# Side-chain replacements in a minibinder against a nuclear transport factor 2 family protein

The target was a nuclear transport factor 2 family protein from Flavobacteriaceae.

Target sequence: MENEIKTVIETFVKAGEERNISAYKDILHTDFRVIANRYPTPDNTSILSAKQYTDLLSKKVIGGTKYNVIFKHIDIAEHSATVKAELKAENGGQLVTFLLVQNPENKWLIISDMATQTK

Starting binder sequence: SSPATRRREIIEDMEETIEGLAEAFAGPDNYDEDPVIAARKILARFQAKSGLAEVEAIFREFKFLLNGLGQ

Modelled complex:
Amino acid sequence: MENEIKTVIETFVKAGEERNISAYKDILHTDFRVIANRYPTPDNTSILSAKQYTDLLSKKVIGGTKYNVIFKHIDIAEHSATVKAELKAENGGQLVTFLLVQNPENKWLIISDMATQTK
Amino acid sequence: SSPATRRREIIEDMEETIEGLAEAFAGPDNYDEDPVIAARKILARFQAKSGLAEVEAIFREFKFLLNGLGQ
């Protein structure tokens, strides 16, 4: 169960590096959202749909970074999970909170990504 | 490559990226266009007289803005 959650998140990160949009179909909930708080300015919270996020990848606005994934915390409450992970790259990284849900077929899907850039 | 060539390449990269960003945020169900506005404001800060070092600093700020959307 924990190993499956880790694998889903590692797939999410690798798909971003490769800009492999089709990989997201297997790991994202239909209602997946990216939450960027205090973005682009401190007075804003931006929320992106799965389509907006994958369009940004395909248009090369984001993605292409190789990250090492370091799991800081994994909390599983029956059919839901919260994961805090550090994504480290050569010139910075992100601290990401992932929310995951288990669908009726017992597959773990990412439903939310909330990230803060690090140096 | 020369500083002038590098400067032009950076500006062209920012312009192309803003086009991609704007296309990704176009549509009836768009939640927020503020990232496109913010990116355009950063690009607008360079001037014809800006040297490579100034353009590189603007480019770093631009990339930091984009990375706030995700990977």

All structures and binding effects described here were predicted computationally, and none was measured.

## The binder's C-terminus

The first trial, Q71R, was favored by the calculation. Gln71 had hydrogen-bonded to the target's Phe12, Tyr24, Tyr53 and Gly63. Arg71 lay against target Phe12 and Leu87, hydrogen-bonded to Gln94 and formed a salt bridge with Asp113. Arginine probably suited this site because its long aliphatic stem ends in a positive charge. The variant became the parent, the design on which further replacements were made.

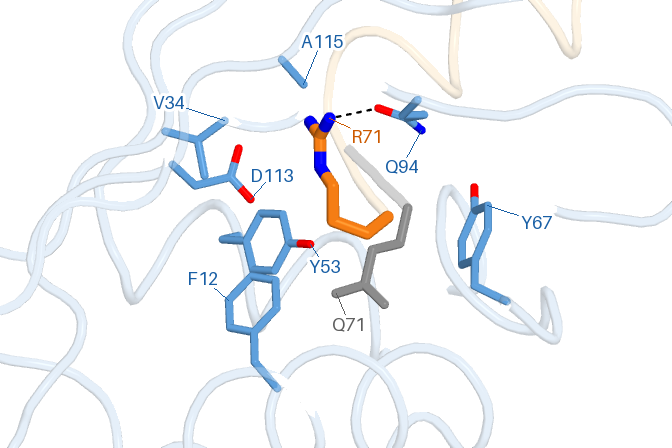
Q71R, with the old side chain gray, the new one orange, and target residues including Phe12, Gln94 and Asp113 blue. In every panel, a dashed line is a polar contact in that particular model; the text goes by what most predictions agree on, which may be fewer bonds.

R71W was expected to reduce affinity sharply, and the binder could not be placed reliably. A rigid, neutral indole could not preserve the salt bridge to target Asp113, which may explain the loss.

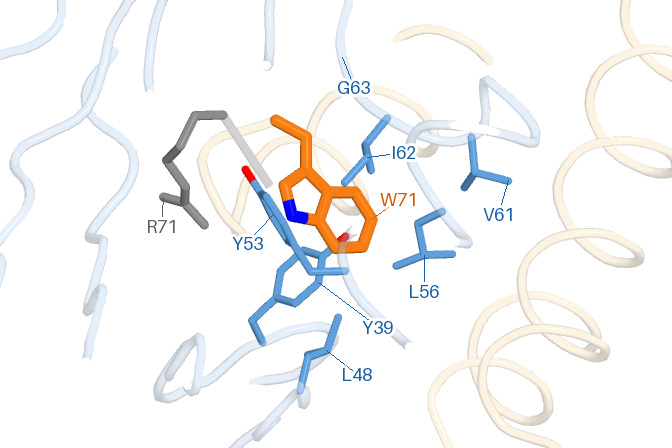
R71W near target Tyr39, Tyr53 and Leu56.

## Helices 2 and 3 and their adjoining loops

The calculation disfavored A38F, in helix 2. Ala38 had rested on target Pro40, and Phe38 reached Thr41 as well. The added contact brought no benefit, and the contacts left the loss unexplained.

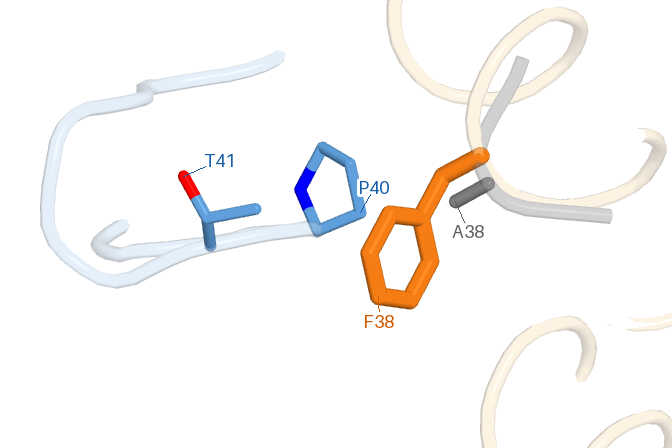
A38F beside target Pro40 and Thr41.

Together, D32L and N67F were strongly disfavored, yielding no trustworthy complex. In the parent, loop residue Asp32 hydrogen-bonded to target Ser46, and the Asn67 backbone in helix 3 to target Gln94. Lost polarity or added bulk could have been responsible.

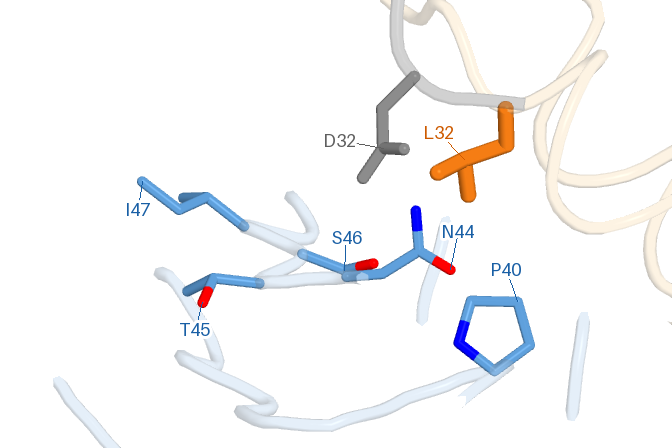
D32L near target Asn44 and Ser46.

Pairing P35Y with L69Y was expected to reduce affinity greatly and left the binding mode uncertain. Pro35 had touched the target's Tyr39 and Pro40, while Leu69 sat among its Tyr39, Leu48 and Leu56. Either tyrosine may have been too large.

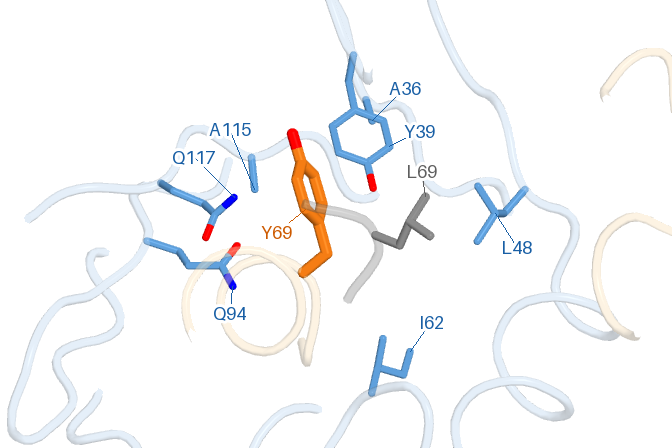
L69Y overlaid on the parent's pose, with target Tyr39, Leu48 and Ile62.

R71G, just past helix 3, was disfavored by the calculation. No dependable placement emerged, plausibly because glycine had no side chain to reach target Phe12 or Asp113.

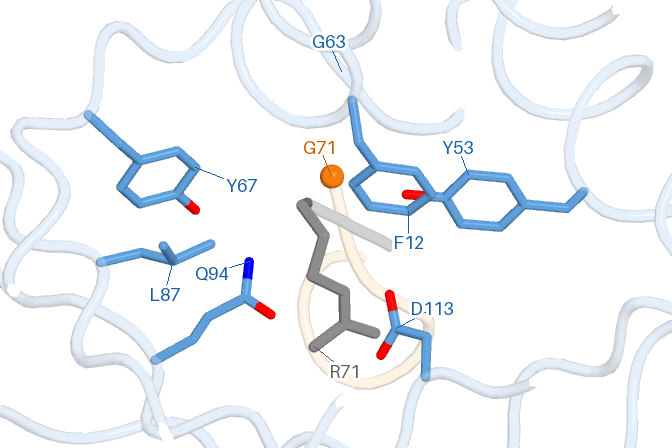
R71G with target Phe12, Leu87 and Asp113.

## Hydrophobic contacts across the three helices

In helix 1, F25Q was expected to reduce affinity. Phe25 had covered target Leu48 and Leu56, a nonpolar surface likely ill suited to an amide, although the variant's own contacts could not be established.

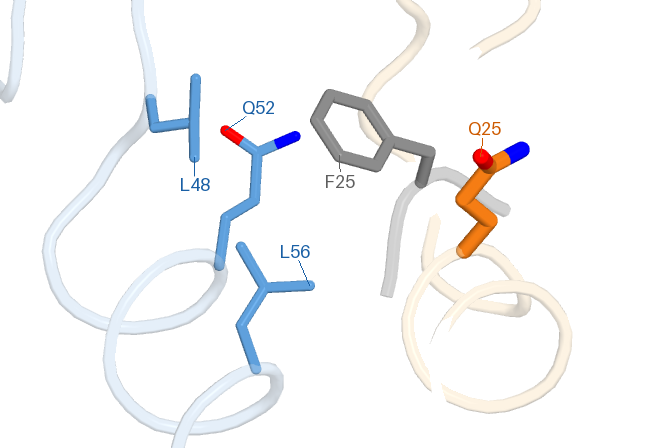
F25Q with target Leu48, Gln52 and Leu56.

The trial combining L69S and G70W was heavily disfavored and gave no reliable structure of the complex. It removed the leucine that met target Tyr39, Leu48 and Leu56, and added bulk where the Gly70 backbone had bonded to target Gln94. The two effects could not be separated.

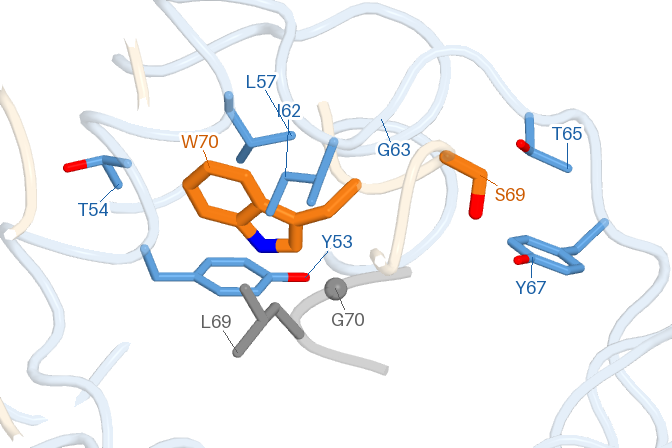
G70W and L69S overlaid on the parent's pose, near target Tyr53, Ile62 and Tyr67.

G27S with D34L was expected to enhance affinity, and both were carried forward. Ser27, in helix 1, made no persistent contact. In helix 2, Leu34 kept the contact with target Pro40 and lay against Asn44, to which Asp34 had hydrogen-bonded. The binder's Ala24 and Asn30 also gained backbone hydrogen bonds to target Gln52. Leucine may have covered the target loop better, but neither replacement was tested alone.

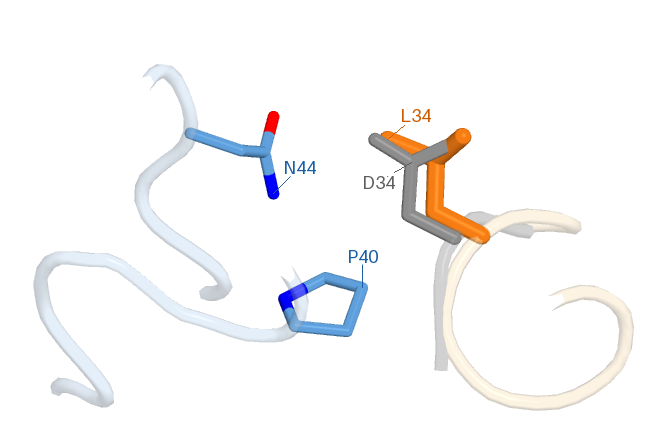
D34L beside target Pro40 and Asn44.

The calculation strongly disfavored G68P, leaving the binder's position unresolved. Gly68 had only grazed target Ala36, Tyr39 and Gln117. Proline, with its constrained ring and missing amide hydrogen, probably distorted helix 3.

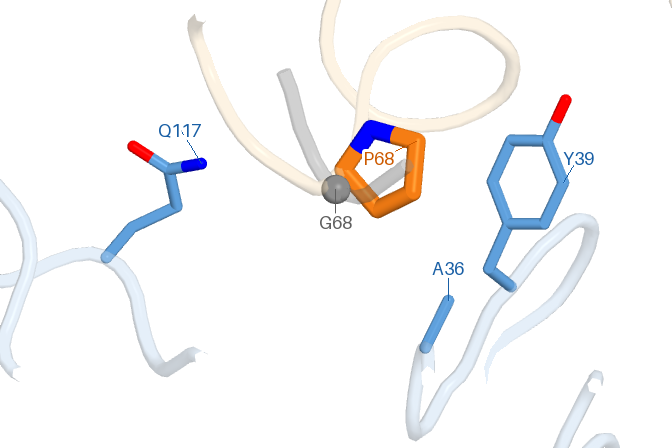
G68P with target Ala36, Tyr39 and Gln117.

R71G, repeated on the current parent, was expected to reduce affinity greatly. Arg71 had engaged target Tyr67, Leu87, Gln94, Val96 and Asp113, whereas Gly71 merely skimmed the surface. Backbone hydrogen bonds from binder Asn67 and Gly70 to target Gln94 also vanished, suggesting that arginine held the neighboring segment in place.

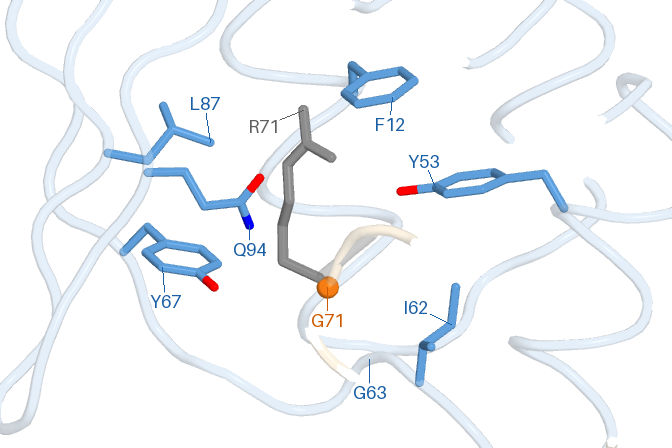
R71G among target Phe12, Tyr67, Leu87 and Gln94.

F25L was favored by the calculation and joined the parent. Leu25 retained phenylalanine's contacts with target Leu48 and Leu56 and took over the backbone hydrogen bond to Gln52 from binder Ala24, which now touched target Asp55. Farther away, Arg71 traded target Tyr67 and Val96 for Phe12. A smaller but still hydrophobic side chain may have let helix 1 settle more comfortably.

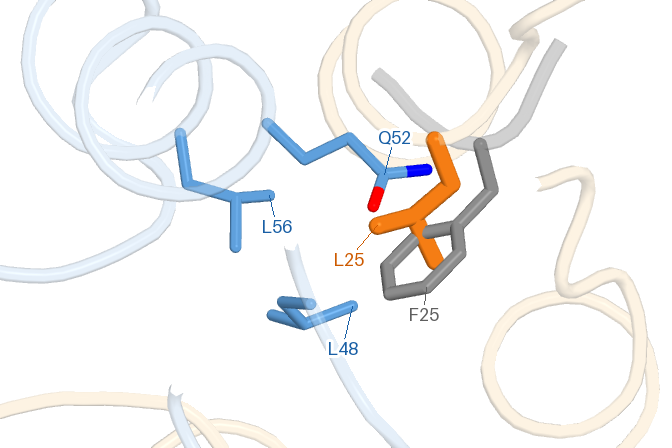
F25L with target Leu48, Gln52 and Leu56.

On its own, L69Y was strongly disfavored, with no credible binding mode. The space bounded by target Tyr39, Leu48 and Leu56 apparently accommodated leucine better than a longer ring with a polar tip.

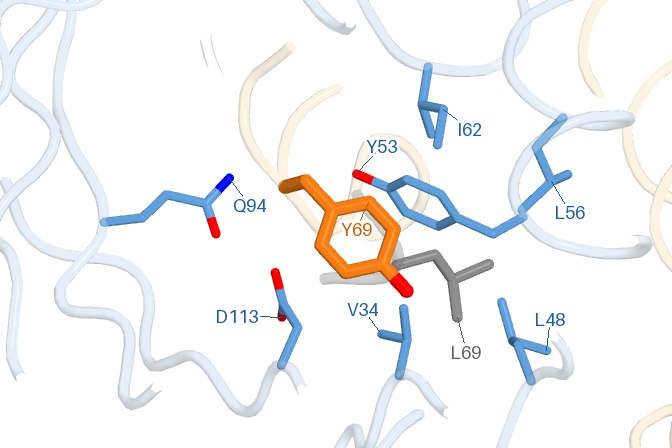
L69Y overlaid on the parent's pose, with target Leu48, Tyr53 and Leu56.

## The end of helix 1, its loop and the supporting scaffold

The loop replacement P28D was expected to enhance affinity and was kept. Pro28 had no lasting partner, whereas Asp28 hydrogen-bonded to target Ser49 and touched Gln52. New hydrogen bonds also joined binder Ser27 to target Asp55 and binder Asp32 to target Asn44. Both the carboxylate and a less constrained backbone may have helped the loop meet this polar surface.

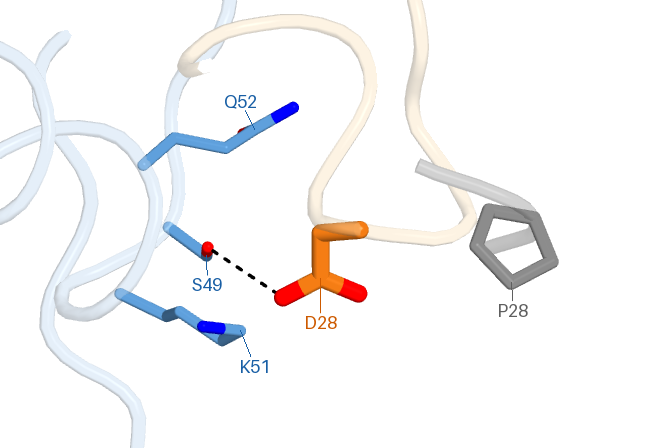
P28D with target Ser49, Lys51 and Gln52, the old binder overlaid on the new pose.

L25K was heavily disfavored by the calculation. Leu25 had contacted target Leu48 and Gln52, but Lys25 held neither. Binder Ala24 lost its packing, and binder Glu23 its salt bridge to target Lys59. A charge facing nonpolar surface probably displaced helix 1, and new contacts from binder Asp28 and Tyr31 did not compensate.

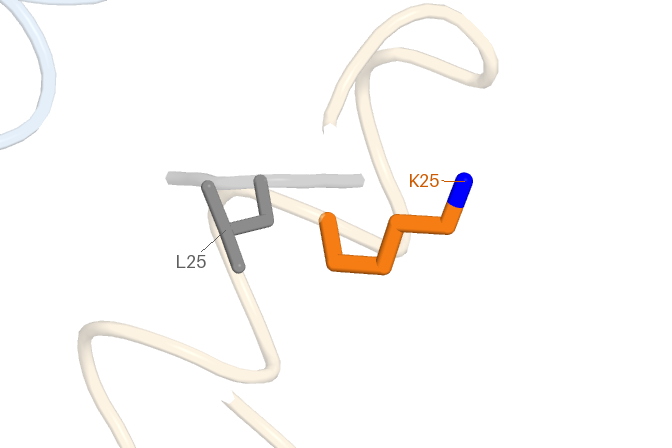
L25K, with the old binder overlaid on the new pose and no target residue near enough to draw.

S27R was expected to reduce affinity. Ser27 had hydrogen-bonded to target Asp55, while Arg27 only leaned on it, forming no salt bridge despite the opposite charge. Binder Leu25 also lost target Leu48, and binder Asn30 its bond to the target's Ile47 backbone, suggesting that the long side chain disturbed the local fit.

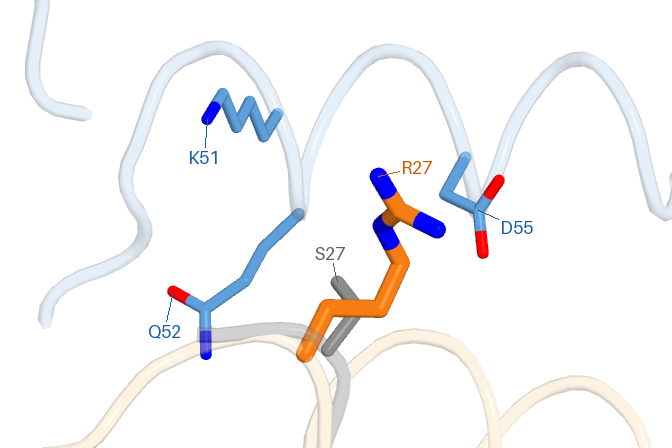
S27R near target Lys51, Gln52 and Asp55.

The calculation strongly disfavored L25T. Thr25 preserved the backbone hydrogen bond to target Gln52 but no longer reached Leu48. Short, polar and branched near the backbone, threonine probably suited neither the patch nor the helix.

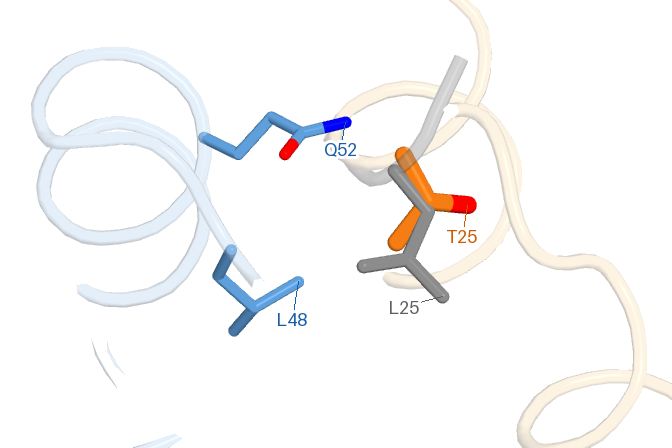
L25T with target Leu48 and Gln52.

E54P was expected to reduce affinity severely, and no reliable complex was obtained. Glu54 had no consistent contact with the target, so the likely cause was disruption of helix 3 by proline.

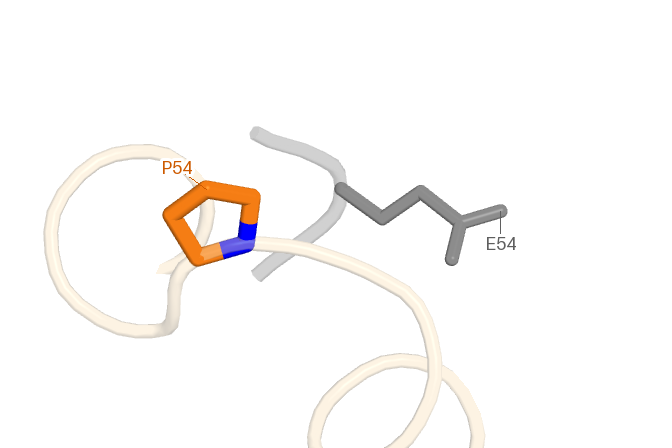
E54P overlaid on the parent's pose, with no target residue near enough to draw.

## The whole interface

The best design carried F25L, G27S, P28D, D34L and Q71R, and the calculation favored it over the start by a wide margin.

Final binder sequence: SSPATRRREIIEDMEETIEGLAEALASDDNYDELPVIAARKILARFQAKSGLAEVEAIFREFKFLLNGLGR

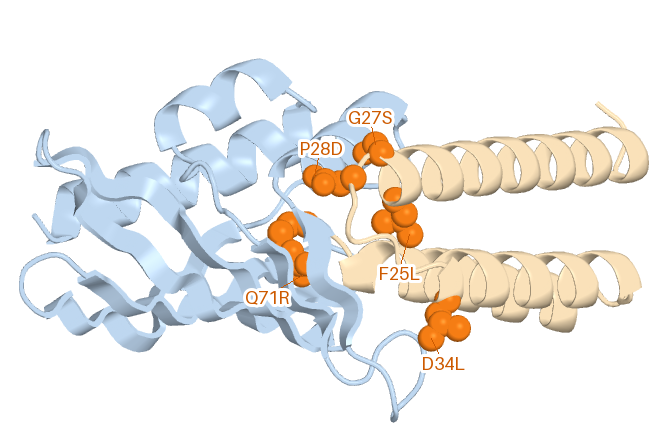
The final complex, with the target pale blue, the binder pale orange and the side chains that differ from the start as orange spheres.

Against this target, the predictions favored arginine at binder position 71, pairing with target Asp113 while lying against Phe12 and Leu87. They favored leucine at positions 25 and 69, facing the hydrophobic surface around target Leu48. Small polar side chains suited the end of helix 1 and its loop, where Ser27, Asp28 and Asp32 met target Asp55, Ser49 and Ser46, respectively. Leu34 against target Pro40 was supported only in combination with Ser27.

The predictions argued against polar or charged residues at binder position 25, tyrosine at 69, glycine or tryptophan at 71, and the bulk of arginine at 27 or phenylalanine at 38. They also disfavored proline within helix 3, even at a position that made no lasting contact with the target.